Biochemist: The target is a rubredoxin-like domain-containing protein.

Target sequence: MRDWGEYDLNYYFCDACRYCFSAEKLPDRCPDCGAQIYKEKPAVRLANKNEIEELLRIRAEDNN

Starting minibinder: GLNISEADYLRLRDMIRQKMHLFRRSGERAFMAIHRNSLRIMIERYSFRIVERVLRRYAASSKVFSADDARRFLRILRRVAAQ

Predicted complex (target, then binder):
């Protein structure tokens, strides 16, 4: 049995371009659009449960 | 080729994948109400030409999306690019 690389990643969401991604720590700007600030707040935040589930569903569908 | 790094290619492909799944699920009107600006940012950052090429490459290898799905999404990208 091979251990899957399930490692502790956090999930983040960019409010400026609505990109959802996983990373080891919070970046200071969106890796896709480069935004640091959106509507006077940091553009990137922790993704909520629904955003995470949607990303994981999308990733699973492409693998089928 | 595409004149972008491998890392940028993978990131753009992941963004296109996310948008196509959301577009399929919500339909065009609801999708555009939410995502028009993110499509514009994507096109401004990478250019329409590169976005189109990555979209076509992704769609060609997709088990989820038909050629009609890709054409429909590309039509939206063209409208955003023309604004």
């Amino acid at each position: 049995m091979r251990d899957w690389g399930e490692y502790d990643l956090n999930y983040y969401f960019c409010d400026a371009c609505r990109y959802c991604f996983s990373a080891e720590k919070l970046p200071d700007r969106c890796p896709d659009c480069g935004a640091q600030i959106y509507k006077e707040k940091p553009a990137v935040r922790l993704a909520n449960k629904n955003e995470i589930e949607e990303l994981l569903r999308i990733r699973a569908e492409d693998n089928n | 080729g595409l004149n972008i790094s491998e890392a940028d290619y993978l990131r753009l492909r992941d963004m296109i994948r996310q948008k196509m799944h959301l577009f399929r699920r919500s339909g065009e009107r609801a999708f555009m109400a939410i995502h028009r600006n993110s499509l514009r940012i994507m096109i401004e950052r990478y250019s329409f030409r590169i976005v189109e090429r990555v979209l076509r490459r992704y769609a060609a290898s997709s088990k989820v999306f038909s050629a009609d799905d890709a054409r429909r999404f590309l039509r939206i990208l063209r409208r955003v690019a023309a604004q």

Structural biologist: All the structures and outcomes here are computed predictions about the interface, not measurements.

Biochemist: In helix 1, binder Asp14 rests against target Tyr19 and hydrogen-bonds to it. What's D14I likely to do to binding?

Structural biologist: Diminish it greatly, by prediction. The binder no longer docks in any convincing way. Isoleucine cannot make that hydrogen bond, and this position probably needs aspartate's polar, charged tip.

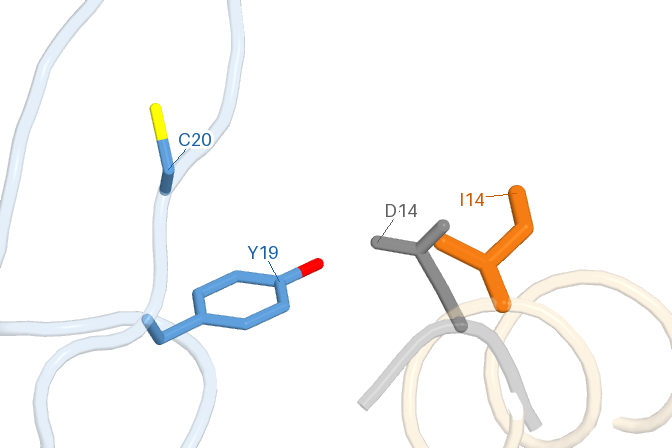
D14I beside target Tyr19 and Cys20, with the old side chain gray, the new one orange and target residues blue. The close-ups each come from a single predicted structure, whose polar contacts are dashed; some don't hold up in repeat predictions, and the text doesn't count them.

Biochemist: Binder His21, also in helix 1, touches target Ile58 and Glu61 and hydrogen-bonds to Glu61 and Asp62. Describe the predicted affinity after H21M.

Structural biologist: Predicted affinity falls sharply, and the binder's placement becomes uncertain. Methionine is presumably a poor substitute for a polar ring beside two acidic residues.

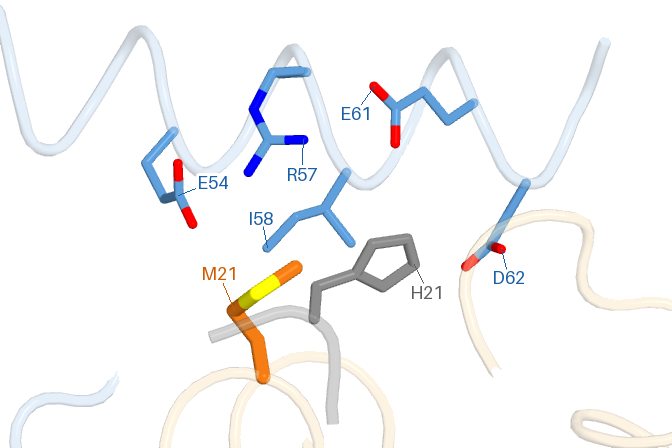
H21M with target Glu54, Arg57, Ile58, Glu61 and Asp62.

Biochemist: Binder Lys19 in helix 1 only grazes target Cys17. Will the target be bound less tightly after K19R?

Structural biologist: Yes, less tightly, as modelled. Arginine hydrogen-bonds to the backbone of target Cys17 and forms a salt bridge with target Asp32, but binder Arg24 loses its bridge to target Glu61. That loss may outweigh the local gains.

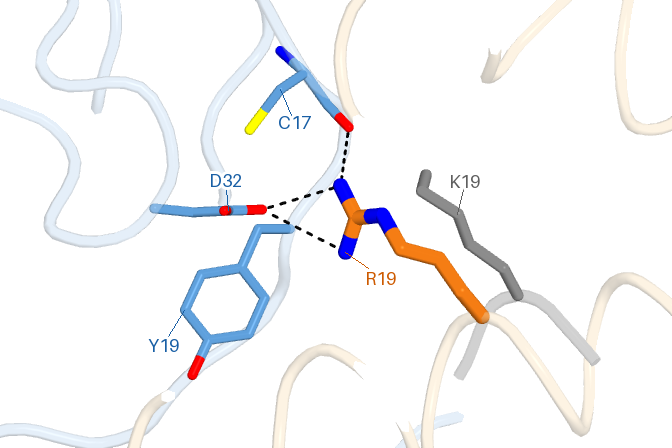
K19R with target Cys17, Tyr19 and Asp32.

Biochemist: Binder Asp69 in helix 4 has no lasting contact with the target. Any binding penalty from D69E?

Structural biologist: Yes, a predicted penalty. Glutamate makes no lasting contact either, yet binder Arg24, Ile34 and Tyr58 lose contacts with target Glu61, Arg18 and Asp62, respectively. The effect looks indirect, and its route is unclear.

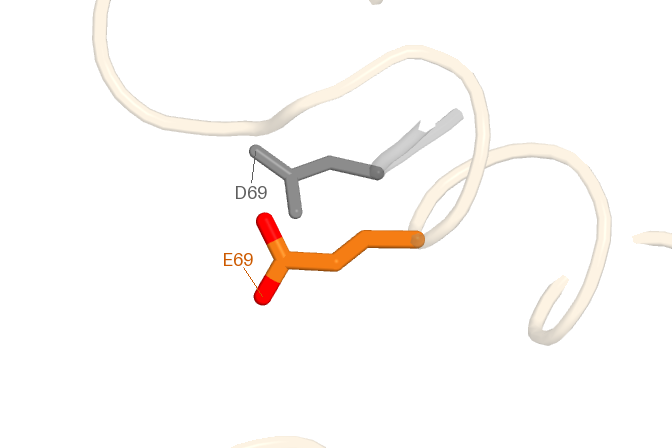
D69E, with no target residue near enough to draw.

Biochemist: Binder Arg11 in helix 1 lies against target Pro31 and Asp32, hydrogen-bonding to the proline's backbone. Is the R11M mutant better, worse or the same as the baseline?

Structural biologist: Predicted to be worse, so the starting design remains the baseline. Methionine only brushes target Tyr19 and Pro31, and binder His21 lets go of target Glu61. New polar contacts from binder Asp14, Lys19 and His35 apparently fail to compensate.

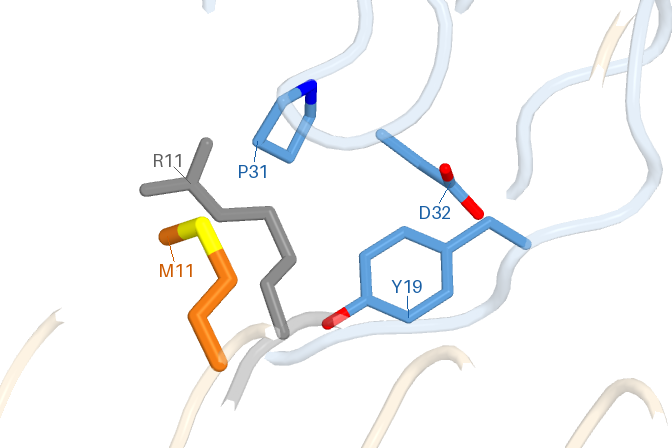
R11M with target Tyr19, Pro31 and Asp32.

Biochemist: In helix 2, binder His35 leans on target Arg18. What's H35N likely to do to binding?

Structural biologist: Enhance it, by prediction, so H35N joins the baseline. Asparagine merely skims target Cys17, but binder Asp14 and Lys19 gain salt bridges to target Arg59 and Asp32, respectively. Hydrogen bonds from binder Asp14 to target Tyr19 and binder His21 to target Glu61 disappear. The smaller side chain may let the binder settle differently.

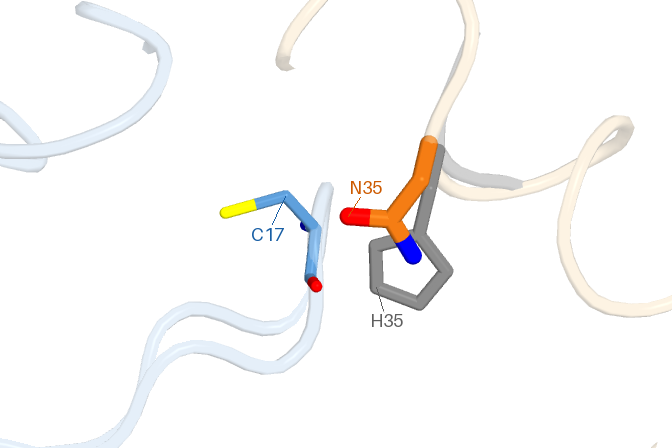
H35N near target Cys17, with the old binder overlaid on the new pose.

Biochemist: Next door, binder Ile34 sits against target Cys17 and Arg18. Describe the predicted affinity after I34Q.

Structural biologist: Predicted affinity falls. Glutamine still meets target Arg18 but loses Cys17, suggesting that a compact, nonpolar side chain fits better.

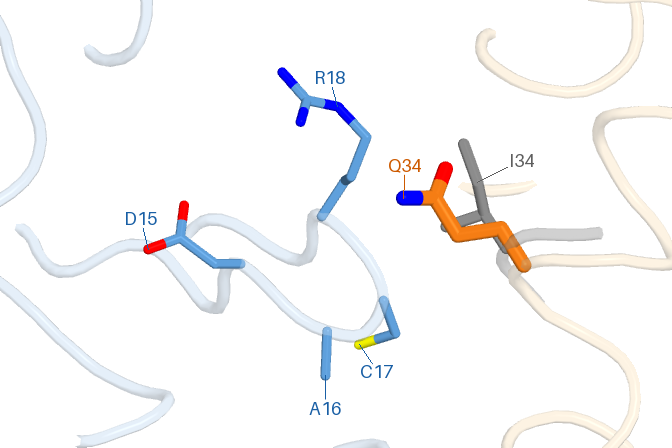
I34Q with target Asp15, Ala16, Cys17 and Arg18.

Biochemist: Binder Ile41 in helix 2 touches target Cys33. Will the target be bound less tightly after I41R?

Structural biologist: No, more tightly, as modelled, and I41R is carried forward. Arginine keeps that contact and hydrogen-bonds to the backbone of target Asp32 and Cys33. Binder Asn37 also bonds to the Cys33 backbone, though some contacts elsewhere lapse. Arginine's reach and hydrogen-bond donors probably suit this loop's exposed carbonyls.

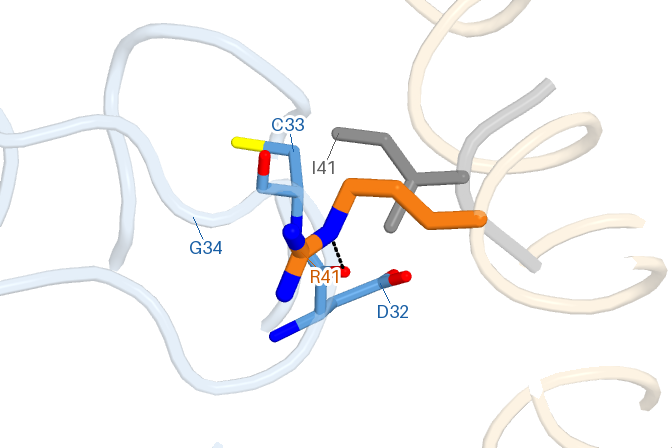
I41R with target Asp32, Cys33 and Gly34.

Biochemist: Binder Ile34 now touches only target Arg18. Any binding penalty from I34L?

Structural biologist: Yes, a large predicted penalty. Leucine touches the same residue, so the contacts don't explain it. Since glutamine also does worse, isoleucine's branching close to the backbone may matter.

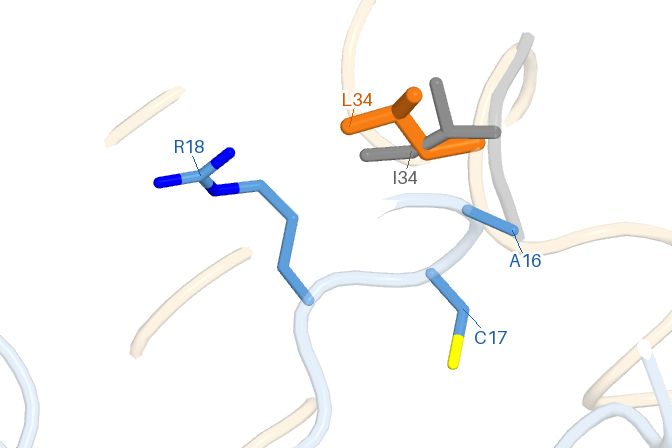
I34L with target Ala16, Cys17 and Arg18.

Biochemist: Binder Ser38 in helix 2 hydrogen-bonds to target Asp32 and nestles against Cys33. Is S38H better, worse or the same as the baseline?

Structural biologist: Far worse in the prediction, with no dependable bound arrangement. A histidine ring is probably too bulky so close to the target loop.

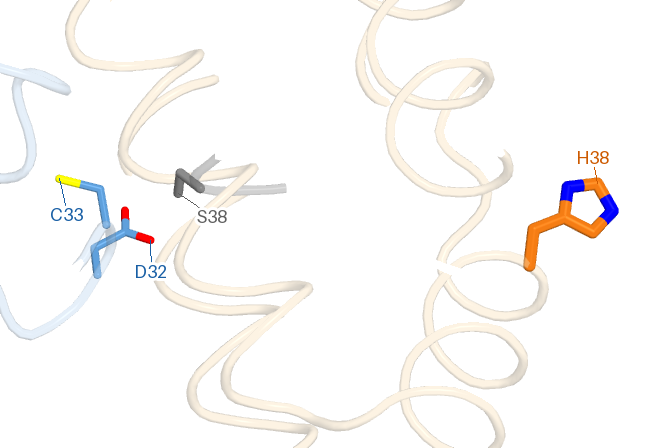
S38H overlaid on the earlier design's pose, with target Asp32 and Cys33.

Biochemist: Binder Asp14 now forms a salt bridge with target Arg59. What's D14N likely to do to binding?

Structural biologist: It is expected to diminish it severely, and no trustworthy complex emerges. Asparagine keeps roughly the shape but removes the charge. Taken with D14I, that points to a need for the carboxylate itself.

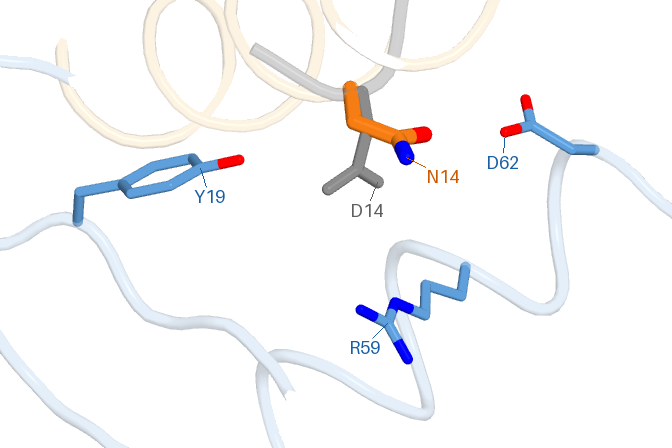
D14N with target Tyr19, Arg59 and Asp62.

Biochemist: Binder Met15 in helix 1 lies against target Tyr19 and Asp32. Describe the predicted affinity after M15R.

Structural biologist: Predicted affinity rises, and M15R enters the baseline. Arginine preserves both contacts and adds a salt bridge to target Asp32 and a hydrogen bond to its backbone. Binder Ile34 also regains target Cys17. The long stem likely stands in for methionine while the charged tip pairs with the acid.

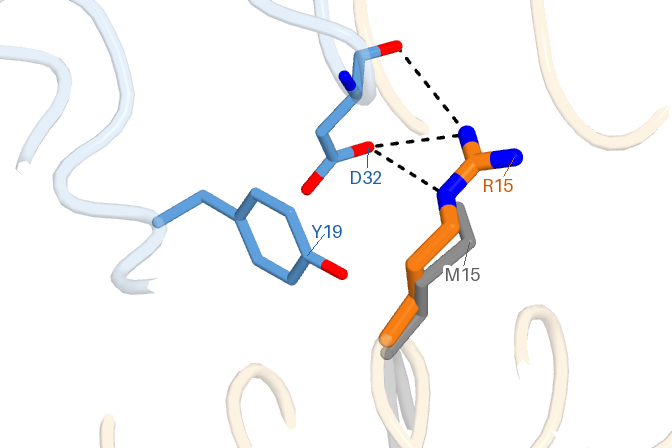
M15R with target Tyr19 and Asp32.

Biochemist: Binder Ser47 sits in a loop, without persistent target contact. Will the target be bound less tightly after S47G?

Structural biologist: No, about equally tightly, by prediction, and the baseline keeps serine. Glycine doesn't engage the target either, which probably explains the indifference.

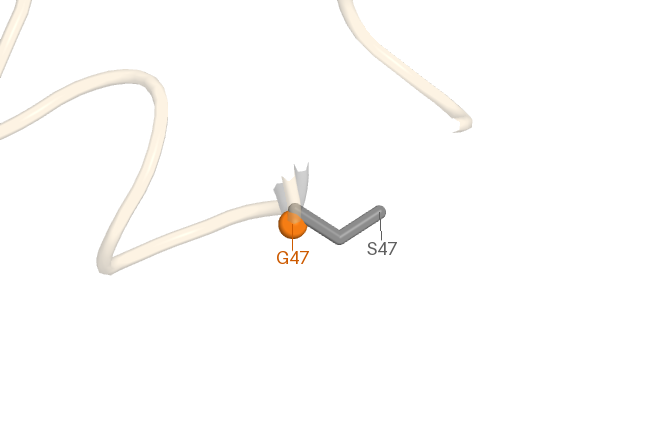
S47G, with no target residue near enough to draw.

Biochemist: Binder Lys19 now has a salt bridge to target Asp32. Any binding penalty from K19R on this baseline?

Structural biologist: Yes, a heavy predicted penalty. Arginine keeps the bridge, touches target Cys17 and Tyr19, and bonds to the Cys17 backbone. However, binder Asn35 and Arg41 lose their hydrogen bonds to target Cys17 and Cys33, and binder Ile34 leaves target Arg18. The larger group may gain its contacts at helix 2's expense.

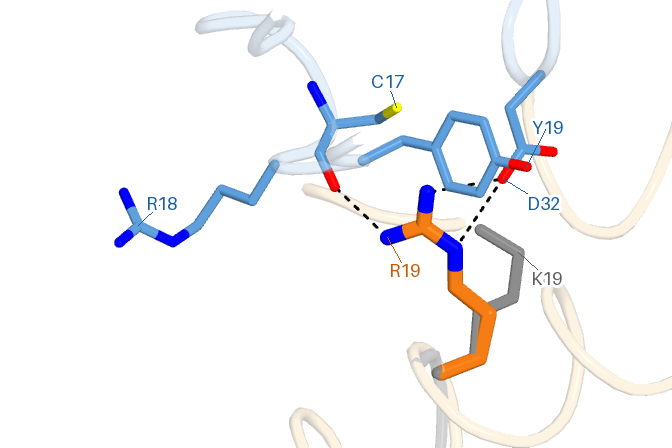
K19R with target Cys17, Arg18, Tyr19 and Asp32.

Biochemist: Binder Val64, in a loop, rests on target Glu61. Is V64A better, worse or the same as the baseline?

Structural biologist: About the same, as computed, so valine stays. Alanine just grazes target Glu61 and Asp62, while binder Ser62 gains a hydrogen bond to target Asp62, perhaps offsetting the reduced packing.

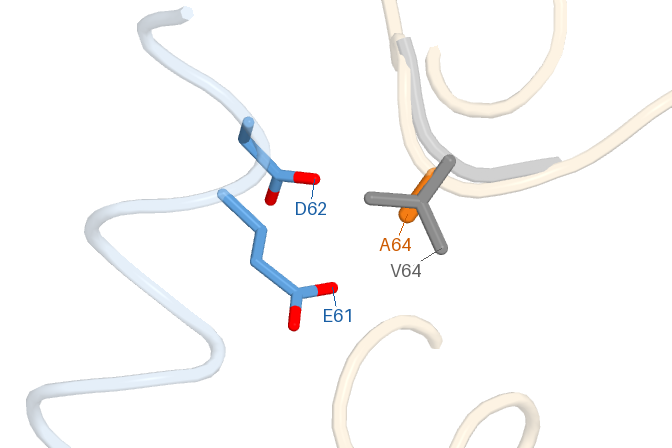
V64A with target Glu61 and Asp62.

Biochemist: Binder Ser38 still bonds to target Asp32 and touches Cys33. What's S38K likely to do to binding?

Structural biologist: Diminish it drastically, by prediction, leaving the binder without a reliable placement. Lysine could in principle pair with the acid but, like histidine, it probably lacks room.

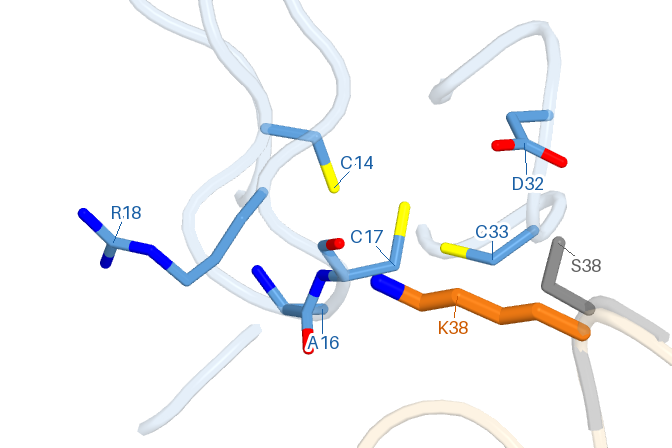
S38K overlaid on the earlier design's pose, with target Cys14, Ala16, Cys17, Arg18, Asp32 and Cys33.

Biochemist: Back to binder Val64, against target Glu61. Describe the predicted affinity after V64K.

Structural biologist: Predicted affinity falls steeply. The complex becomes too uncertain to read contacts from. Since alanine is tolerated, lysine's length or charge may be the trouble, despite the nearby glutamate.

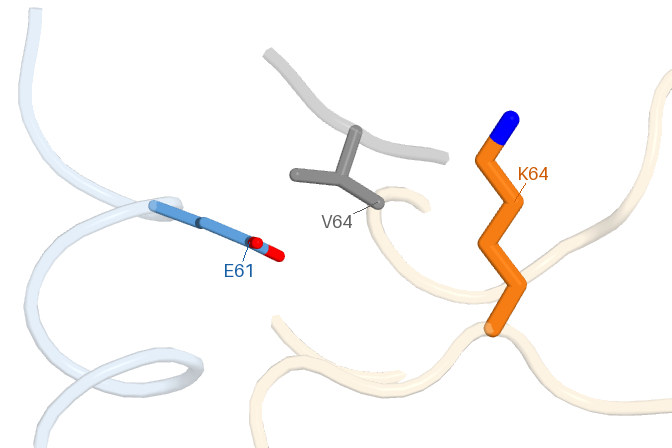
V64K overlaid on the earlier design's pose, with target Glu61.

Biochemist: Binder Leu22 in helix 1 lies against target Arg18. Will the target be bound less tightly after L22S?

Structural biologist: Yes, less tightly, as modelled. Serine holds no stable contact, and binder Asn35 and Ser38 lose their hydrogen bonds to target Cys17 and Asp32. Leucine's bulk may brace this part of the interface.

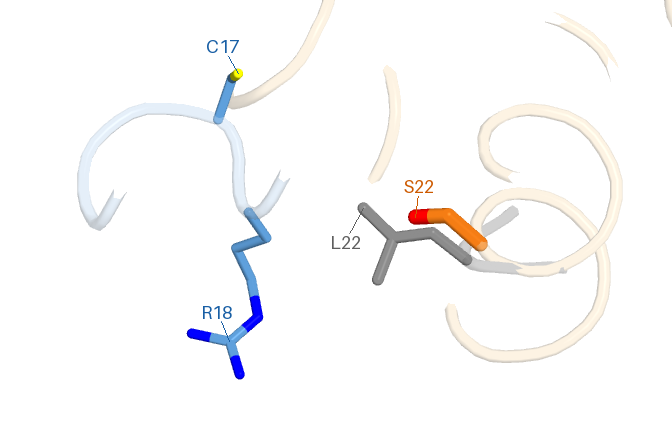
L22S with target Cys17 and Arg18.

Biochemist: Binder Asn35 now hydrogen-bonds to the backbone of target Cys17. Any binding penalty from N35Y?

Structural biologist: Yes, a large predicted penalty. Tyrosine also makes that bond and even packs against the cysteine, so the contacts offer no explanation. Histidine also trails asparagine, suggesting that rings fit poorly here.

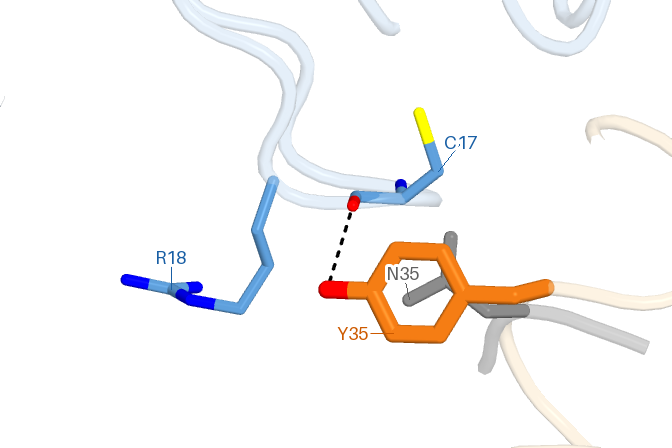
N35Y with target Cys17 and Arg18.

Biochemist: Which design is best overall?

Structural biologist: The M15R/H35N/I41R mutant, predicted to bind far better than the start, with a confidently modelled interface.

Its sequence: GLNISEADYLRLRDRIRQKMHLFRRSGERAFMAINRNSLRRMIERYSFRIVERVLRRYAASSKVFSADDARRFLRILRRVAAQ

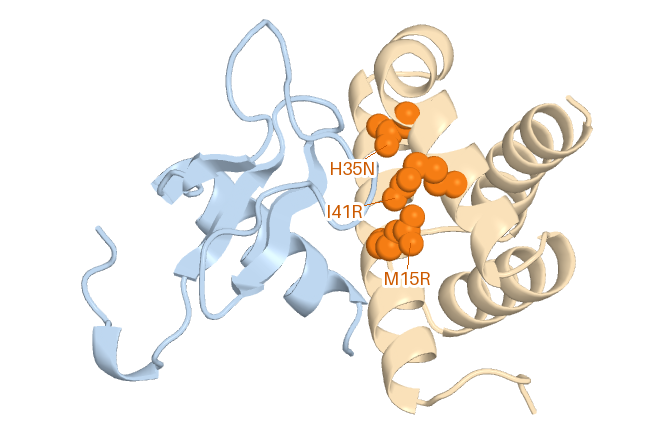
The whole final complex, with the target pale blue, the binder pale orange and the M15R/H35N/I41R side chains as orange spheres.

Biochemist: What does this target want from a binder?

Structural biologist: The predictions favor positive charges and hydrogen-bond donors around target Asp32 and Cys33, supplied by binder Arg15, Lys19 and Arg41, with a small Ser38 close in. At target Cys17 and Arg18, they favor a compact amide at binder position 35 and nonpolar packing from binder Leu22 and Ile34.

Along the target helix, they favor binder Asp14's negative charge facing target Arg59, and binder His21 against target Ile58. Binder Arg17 and Tyr58 also hold target Asp62, and binder Gln18 bonds to the backbone of target Cys20, though no mutant tests those positions.

The predictions argue against removing the charge at binder position 14, putting methionine at 11 or 21, enlarging 19, 35 or 38, shrinking 22, or placing lysine at 64. Even conservative changes such as I34L and D69E can cost predicted affinity, and added contacts may not pay when they displace existing ones.